A histidine on a loop, flanked by a proline and a threonine, marks one side of the site on this target, a DinB-like domain-containing protein. Nearby lie a helix rich in acids and histidines and another loop bearing lysine and tryptophan. The binder is a 76-residue helical minibinder. Every structure and outcome here is computed by prediction, and no binding has been measured.

Target sequence: MGENKIINDFNEYSIWINALKDMKEELWTTPISEGKWTVGEIVSHIMNWDDYLLRETLSSVRDGQGMEFPDFDTYNKLASNYAKSGISKIKLLEEAKAKRDLLVQKLHRLSIGKLREHLTANGVSYCPHTGTPYSLIYIIKEFVDHDNHHKRQILNFLNENHIKKLTC

Starting binder: MSEQLKYYQRRARALAREVYYEPLNNKDEIKRLIKQTEEVLSETVEWNDGEEATEILIKLLKEMLAYLKRKYREVK

In silico complex, binder last:
Amino acid sequence: MGENKIINDFNEYSIWINALKDMKEELWTTPISEGKWTVGEIVSHIMNWDDYLLRETLSSVRDGQGMEFPDFDTYNKLASNYAKSGISKIKLLEEAKAKRDLLVQKLHRLSIGKLREHLTANGVSYCPHTGTPYSLIYIIKEFVDHDNHHKRQILNFLNENHIKKLTC
Amino acid sequence: MSEQLKYYQRRARALAREVYYEPLNNKDEIKRLIKQTEEVLSETVEWNDGEEATEILIKLLKEMLAYLKRKYREVK
């Protein structure tokens, strides 16, 4: 079923980040390119949005209300600050995994009807890029796209560091 | 939905990932994104078939451009 596939894809992130525990500390704290986040900031960023879904979005959806999301710049700044707070790589990854695992558990408790219910996102009824009506399951699908974007960034960064060693 | 509208929607989506999924801390990168967004917006406006979905996409592109220009002024 389509909803189960989306939720399973969403769950795969928590499995995938376990491999990041083996990253060298120097790479964990290096921006993936100039002006971009470090891997630690990316993990914190994804975790912070998972936390927002848990604290705010799920209750709005259960009440049949529109989904409201904060200003992305302001909210992402909080995640960057947390990543730079002195928290260890291992602790941040464990927190990120726990947050995603709890969110996936709660998504599985919702009926398909509740997952598909058409609700606004920041007052907008349809995604302007796809024409799709917003629903909780559509938002989760968009978060999977976001996960995949950052997974590709991280993998490219790690491969580039390996490739640079080979070409030297 | 027309194939041409889908084409502009896909281009706008690709830009949106770079704009909204990433921190914007580099003036040269922001300037590049401004130019690319202006290009998509200009082409979409020129093509504009009058359909509501096309007008919604134009509004989204204008909003993205305004955001990028604000970020350009904010970054040192």

On the binder's first helix, Q9 and R13 lie against that histidine, target H129, while R13, R17 and Y21 reach target D145. The following binder loop meets target G35, K36, W37, H149 and Q153, and the third helix runs from target P128 to D73. All edits are to the binder. Each mutant is made from and compared with the baseline, the best design so far, initially the starting binder.

What does A16L/E29Q/I56V, with an edit in each helix, do to the design?

Result: It ranks lower and is set aside. L16 rests against target H129, which alanine only grazed, and V56 keeps the contact with target P128. Neutral Q29 loses the salt bridge to target K36, although binder E22 picks one up and binder R13 gains a hydrogen bond to target H129. The cost cannot be assigned to any single edit.

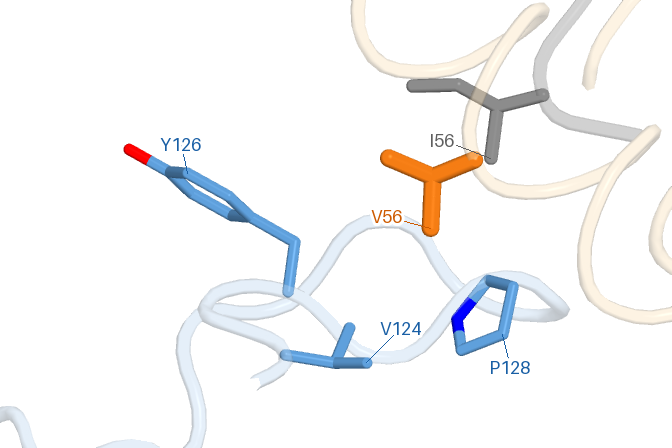
I56V beside target Y126 and P128, with the old side chain gray, the new one orange and target residues blue. The close-ups each come from a single predicted structure, whose polar contacts are dashed; some don't hold up in repeat predictions, and the text doesn't count them.

How does R13G/R17Q/E29R fare?

Result: This mutant is computed to be strongly unfavorable and cannot be placed reliably on the target. In the baseline, R13 forms salt bridges with target E142 and D145, R17 with target D145, and E29 with target K36. Removing these charge pairings is a plausible cause, and glycine may also loosen the first helix.

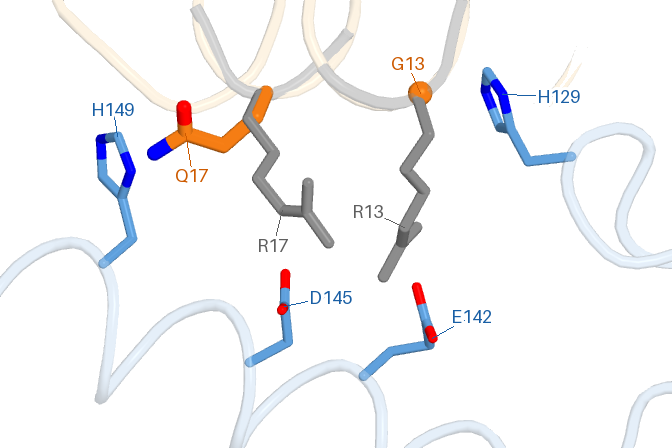
R13G and R17Q laid onto the baseline pose, near target H129, E142 and D145.

What follows from K71A, near the end of the third helix?

Result: The edit ranks lower. Lysine lies against target D73 and forms a salt bridge with it, whereas alanine makes no lasting contact. Binder Y67 and R70 also engage that aspartate, but apparently do not make the lysine redundant.

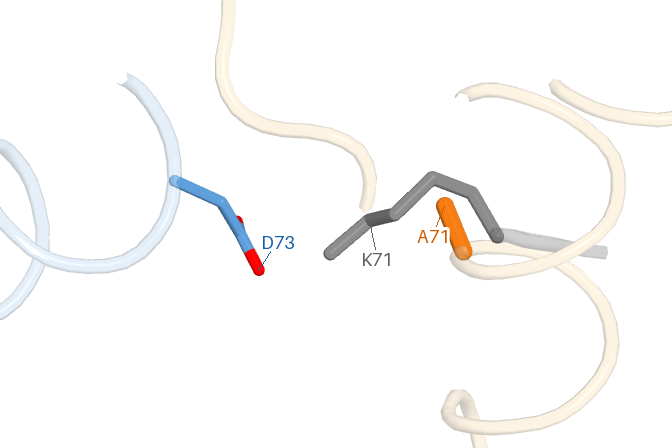
K71A beside target D73.

Where does E22L, in the loop after the first helix, rank?

Result: Far lower, with no dependable bound arrangement. Glutamate hydrogen-bonds to target H149 and Q153 while resting against the histidine. Leucine offers similar bulk but cannot accept hydrogen bonds, which suggests that filling this space is not enough.

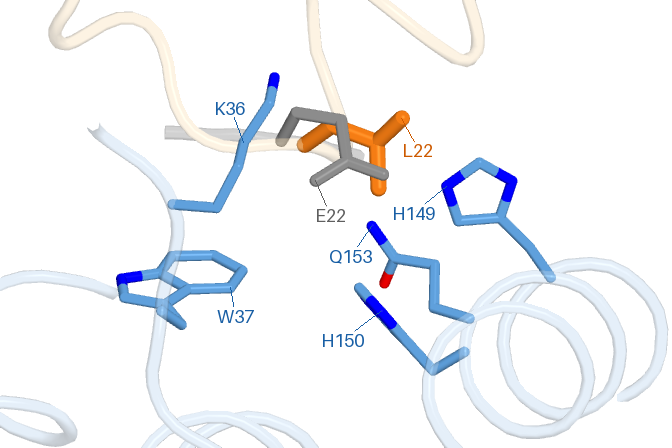
E22L laid onto the baseline pose, near target K36, H149 and Q153.

What happens with Y21T, at the end of the first helix?

Result: The change is computed to be highly unfavorable, and the binder's placement becomes uncertain. Tyrosine lies against target D145, H146 and H149, hydrogen-bonds to D145, and has a backbone hydrogen bond with target H150. Threonine retains a hydroxyl, but probably lacks the reach and broad surface of the ring.

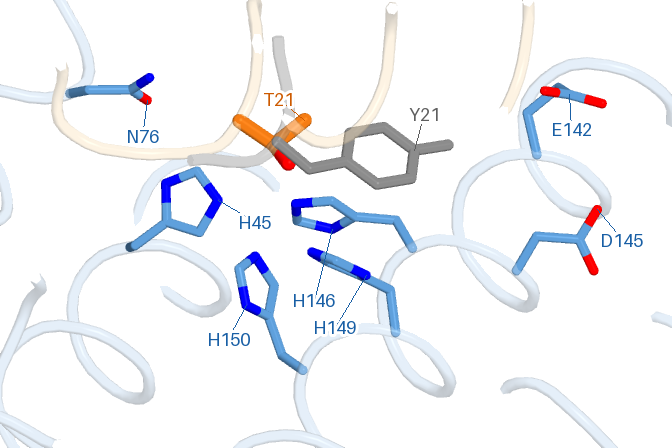
Y21T among target D145, H146, H149 and H150.

How does A66E, on the third helix, compare with the baseline?

Result: The two rank about level, and the edit is not kept. Neither alanine nor glutamate has a persistent target contact here, so the added charge seems to lie outside the interface.

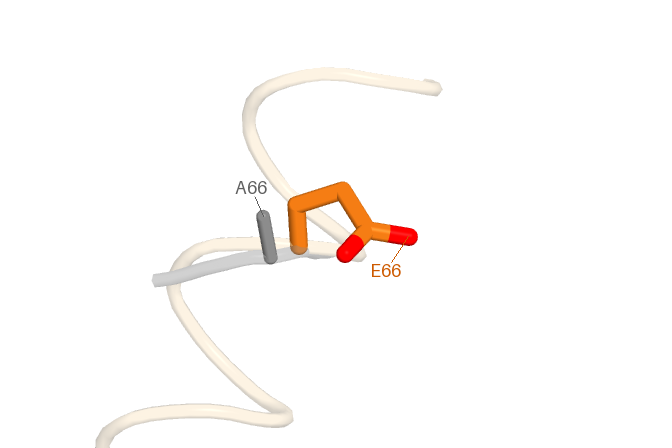
A66E, with no target residue close enough to be drawn.

What is the effect of E22N?

Result: The mutant ranks far lower, and no convincing complex is predicted. Asparagine can form hydrogen bonds, yet it is shorter than glutamate and uncharged. Taken with E22L, this suggests that the position facing target H149 and Q153 needs glutamate's combination of reach and polarity, and perhaps its charge.

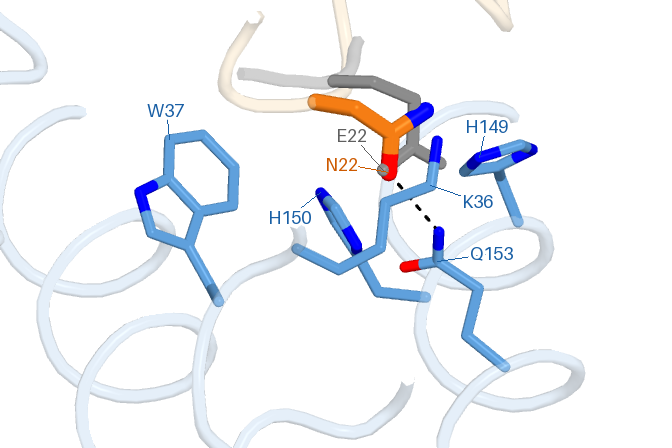
E22N near target K36, H149 and Q153.

And when that edit is part of Q9M/E22N/I56R?

Result: Again the design ranks far lower, without a trustworthy placement. Besides altering the loop glutamate, it replaces the residues lying against target H129 and P128, binder Q9 and I56 respectively. Since E22N alone causes a large drop, this mutant says little about its other edits.

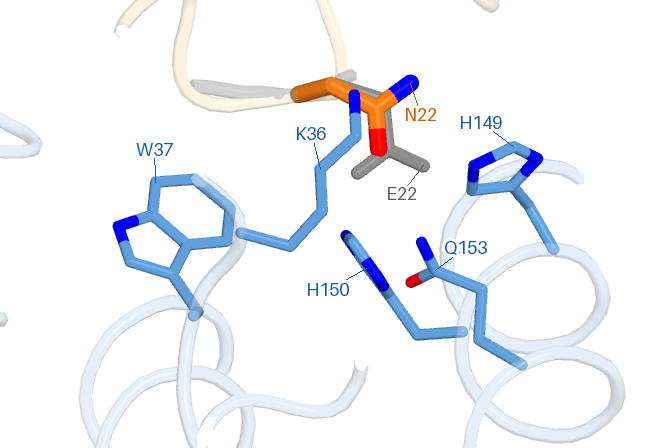
E22N from this mutant laid onto the baseline pose, near target H149 and Q153.

How does the design respond to Y21N?

Result: The edit is computed to be very unfavorable, leaving the bound geometry in doubt. An amide could in principle hydrogen-bond to target D145, but asparagine is probably too small to cover target H146 and H149 as tyrosine does.

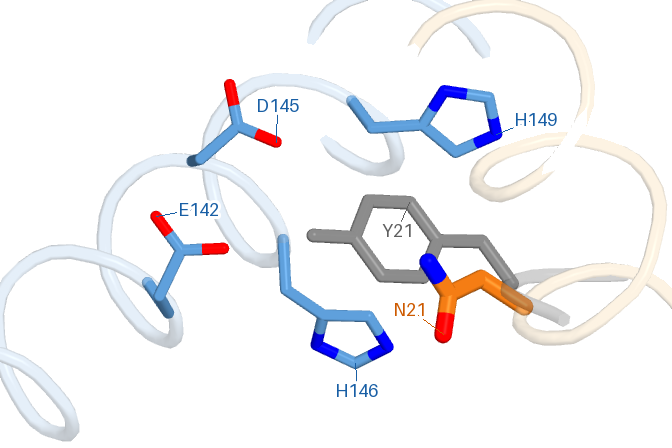
Y21N laid onto the baseline pose, near target D145, H146 and H149.

What does Q9I, on the first helix, bring?

Result: It ranks lower. Glutamine lies along target H129, which isoleucine only brushes. Elsewhere, binder R13 loses its salt bridge to target D145, and binder Y67 and K71 no longer sit snugly against target D73. The shorter, branched side chain may shift how the whole binder is seated.

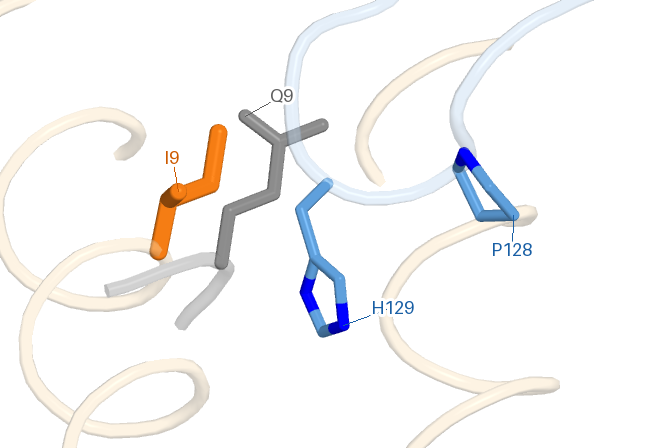
Q9I beside target P128 and H129.

Is the loop edit P23S favorable or unfavorable?

Result: It is computed to be unfavorable. Proline nestles against target K36 and W37. Serine stays against the tryptophan and hydrogen-bonds to the backbone of target G35 and W37, while binder E22 gains a salt bridge to target K36. However, position 23 gives up its contact with that lysine, and binder N25 loses its hydrogen bond to the G35 backbone. Proline's shape and rigidity may be worth more than the new polar contacts.

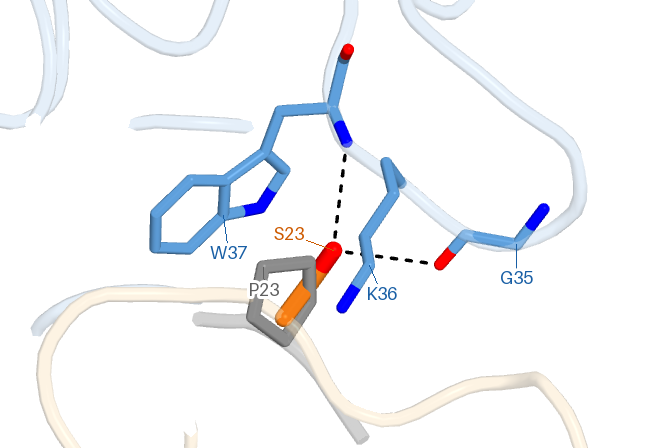
P23S against target G35, K36 and W37.

Where does A16E/R17E/I56Q fall relative to the baseline?

Result: It ranks lower. E16 lies against target H129 and hydrogen-bonds to it, but E17 loses the salt bridge to target D145, and Q56 scarcely reaches target P128. Binder Y21 also loses its contacts with target D145 and its backbone hydrogen bond with target H150. Repulsion between E17 and the aspartate could explain this disturbance, though the edits are not separated.

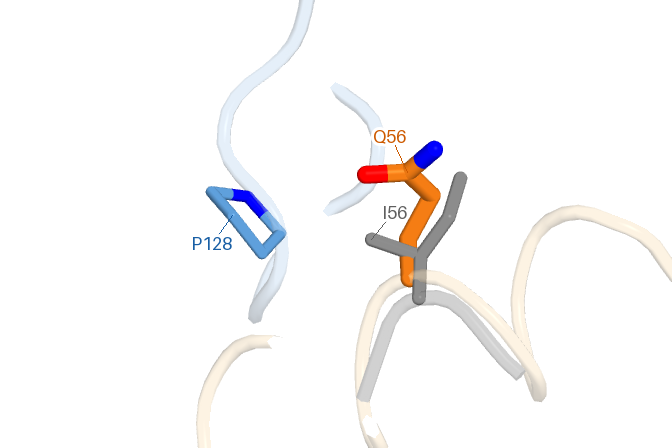
I56Q beside target P128.

What comes of Q9H/R13Q/E29D?

Result: The combination ranks far lower. Q13 keeps none of arginine's contacts with target H129, E142 and D145. H9 only skims target H129, and the shorter D29 grazes target E34 and K36 without a salt bridge. Binder N25 loses its hydrogen bond to target G35, and binder Y67 and K71 loosen against target D73. The losses span the interface, and no one edit can be blamed.

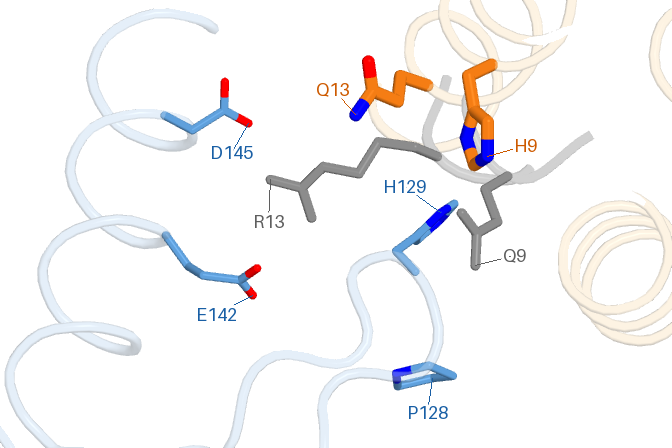
R13Q and Q9H near target P128, H129, E142 and D145.

How does A12L/P23V/E29K rank?

Result: Much lower, with no reliable model of the complex. In the baseline, A12 is just within reach of target H129, P23 fits against target K36 and W37, and E29 pairs with that lysine. Crowding by leucine, a more flexible loop and repulsion between lysines are all possible contributors.

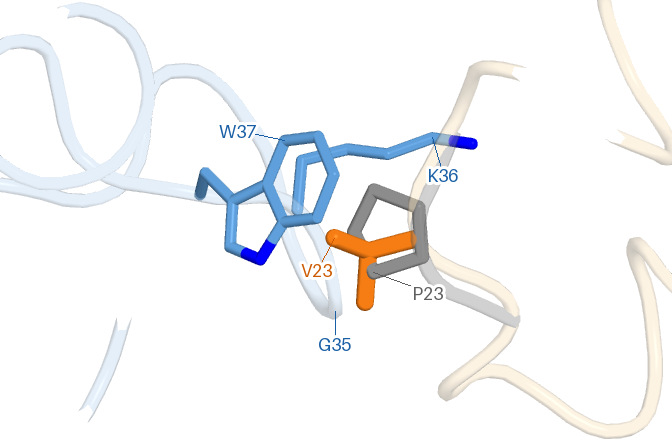
P23V laid onto the baseline pose, near target G35, K36 and W37.

What does the hydrophobic substitution Y21L do?

Result: It is computed to be strongly unfavorable, and the binder has no well-defined position. Leucine supplies nonpolar bulk, but neither a hydroxyl for target D145 nor a flat ring for target H146 and H149. With threonine and asparagine also far behind, the site appears to favor tyrosine's size, shape and polar tip together.

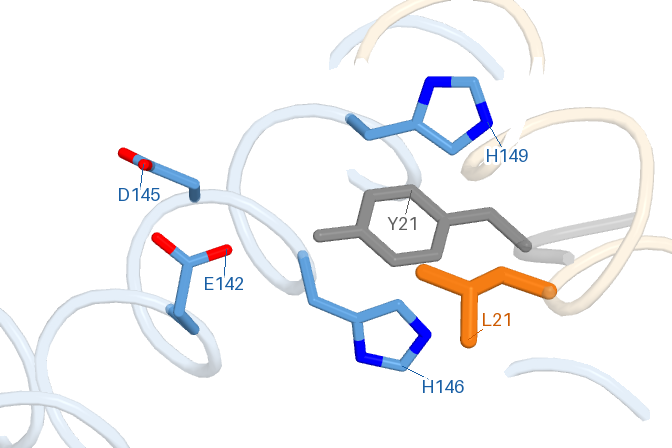
Y21L near target D145, H146 and H149.

What changes with A16V, on the first helix?

Result: The mutant ranks higher and becomes the baseline. Valine settles against target H129, which alanine hardly reached. Binder R13 also gains a hydrogen bond to that histidine and contact with target T130, so filling a small gap may steady this patch. Leucine and glutamate reached the histidine too, but their accompanying edits obscure their own effects.

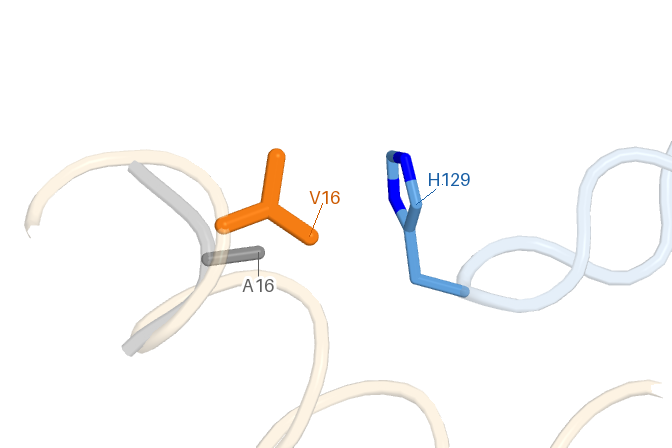
A16V beside target H129.

With V16 in place, how does R13H/I56R/L60F fare?

Result: It is computed to be favorable, and all three edits are kept. H13 gives up arginine's salt bridges to target E142 and D145 and its contact with target T130, but hydrogen-bonds to target H129 and D145 while staying against the histidine. R56 lies against target Y126, whereas isoleucine met target P128. F60, like leucine, covers target P128 and H129. A better fit around this target loop may outweigh the lost charge pairs, but the gain belongs to the set.

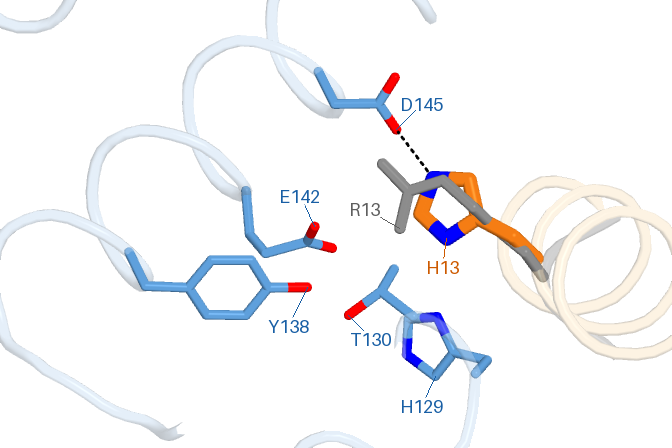
R13H near target H129, T130, E142 and D145.

The best design overall is A16V/R13H/I56R/L60F, which ranks far higher than the starting binder.

Its sequence: MSEQLKYYQRRAHALVREVYYEPLNNKDEIKRLIKQTEEVLSETVEWNDGEEATERLIKFLKEMLAYLKRKYREVK

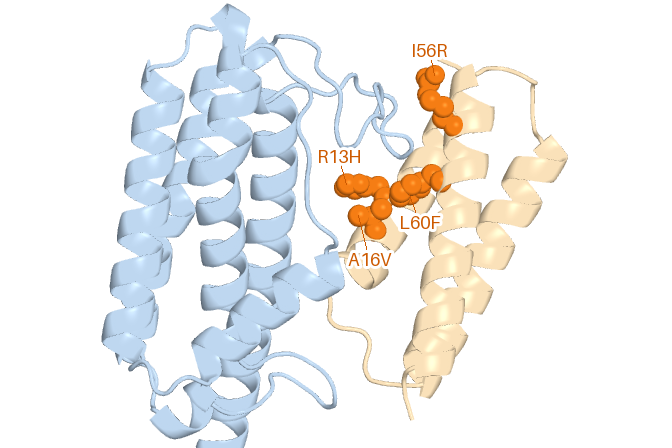
The final complex, with the target pale blue, the binder pale orange and the side chains changed by A16V/R13H/I56R/L60F as orange spheres.

For this target, the predictions most clearly favor tyrosine at binder position 21, against target D145, H146 and H149, and glutamate at 22, hydrogen-bonded to target H149 and Q153. Every replacement tried at either position ranks far lower. They also favor proline at 23 against target K36 and W37, glutamine at 9 along target H129, and lysine at 71 for target D73.

Around target H129, the preference appears to be for close packing. Valine at binder position 16 helps on its own, while a hydrogen-bonding histidine at 13, a long arginine at 56 and an aromatic phenylalanine at 60 are supported only as a group. The best design also pairs binder R17 with target D145 and binder E29 with target K36, although the evidence for these charges comes from combined edits.

The predictions argue against small or aliphatic substitutes for the tyrosine, neutral substitutes for the loop glutamate, and serine for the proline. More tentatively, they disfavor placing like charges opposite target D145 or K36, or leaving binder position 13 without a partner. A new polar contact is no guarantee of a higher rank when neighboring contacts are lost along the way.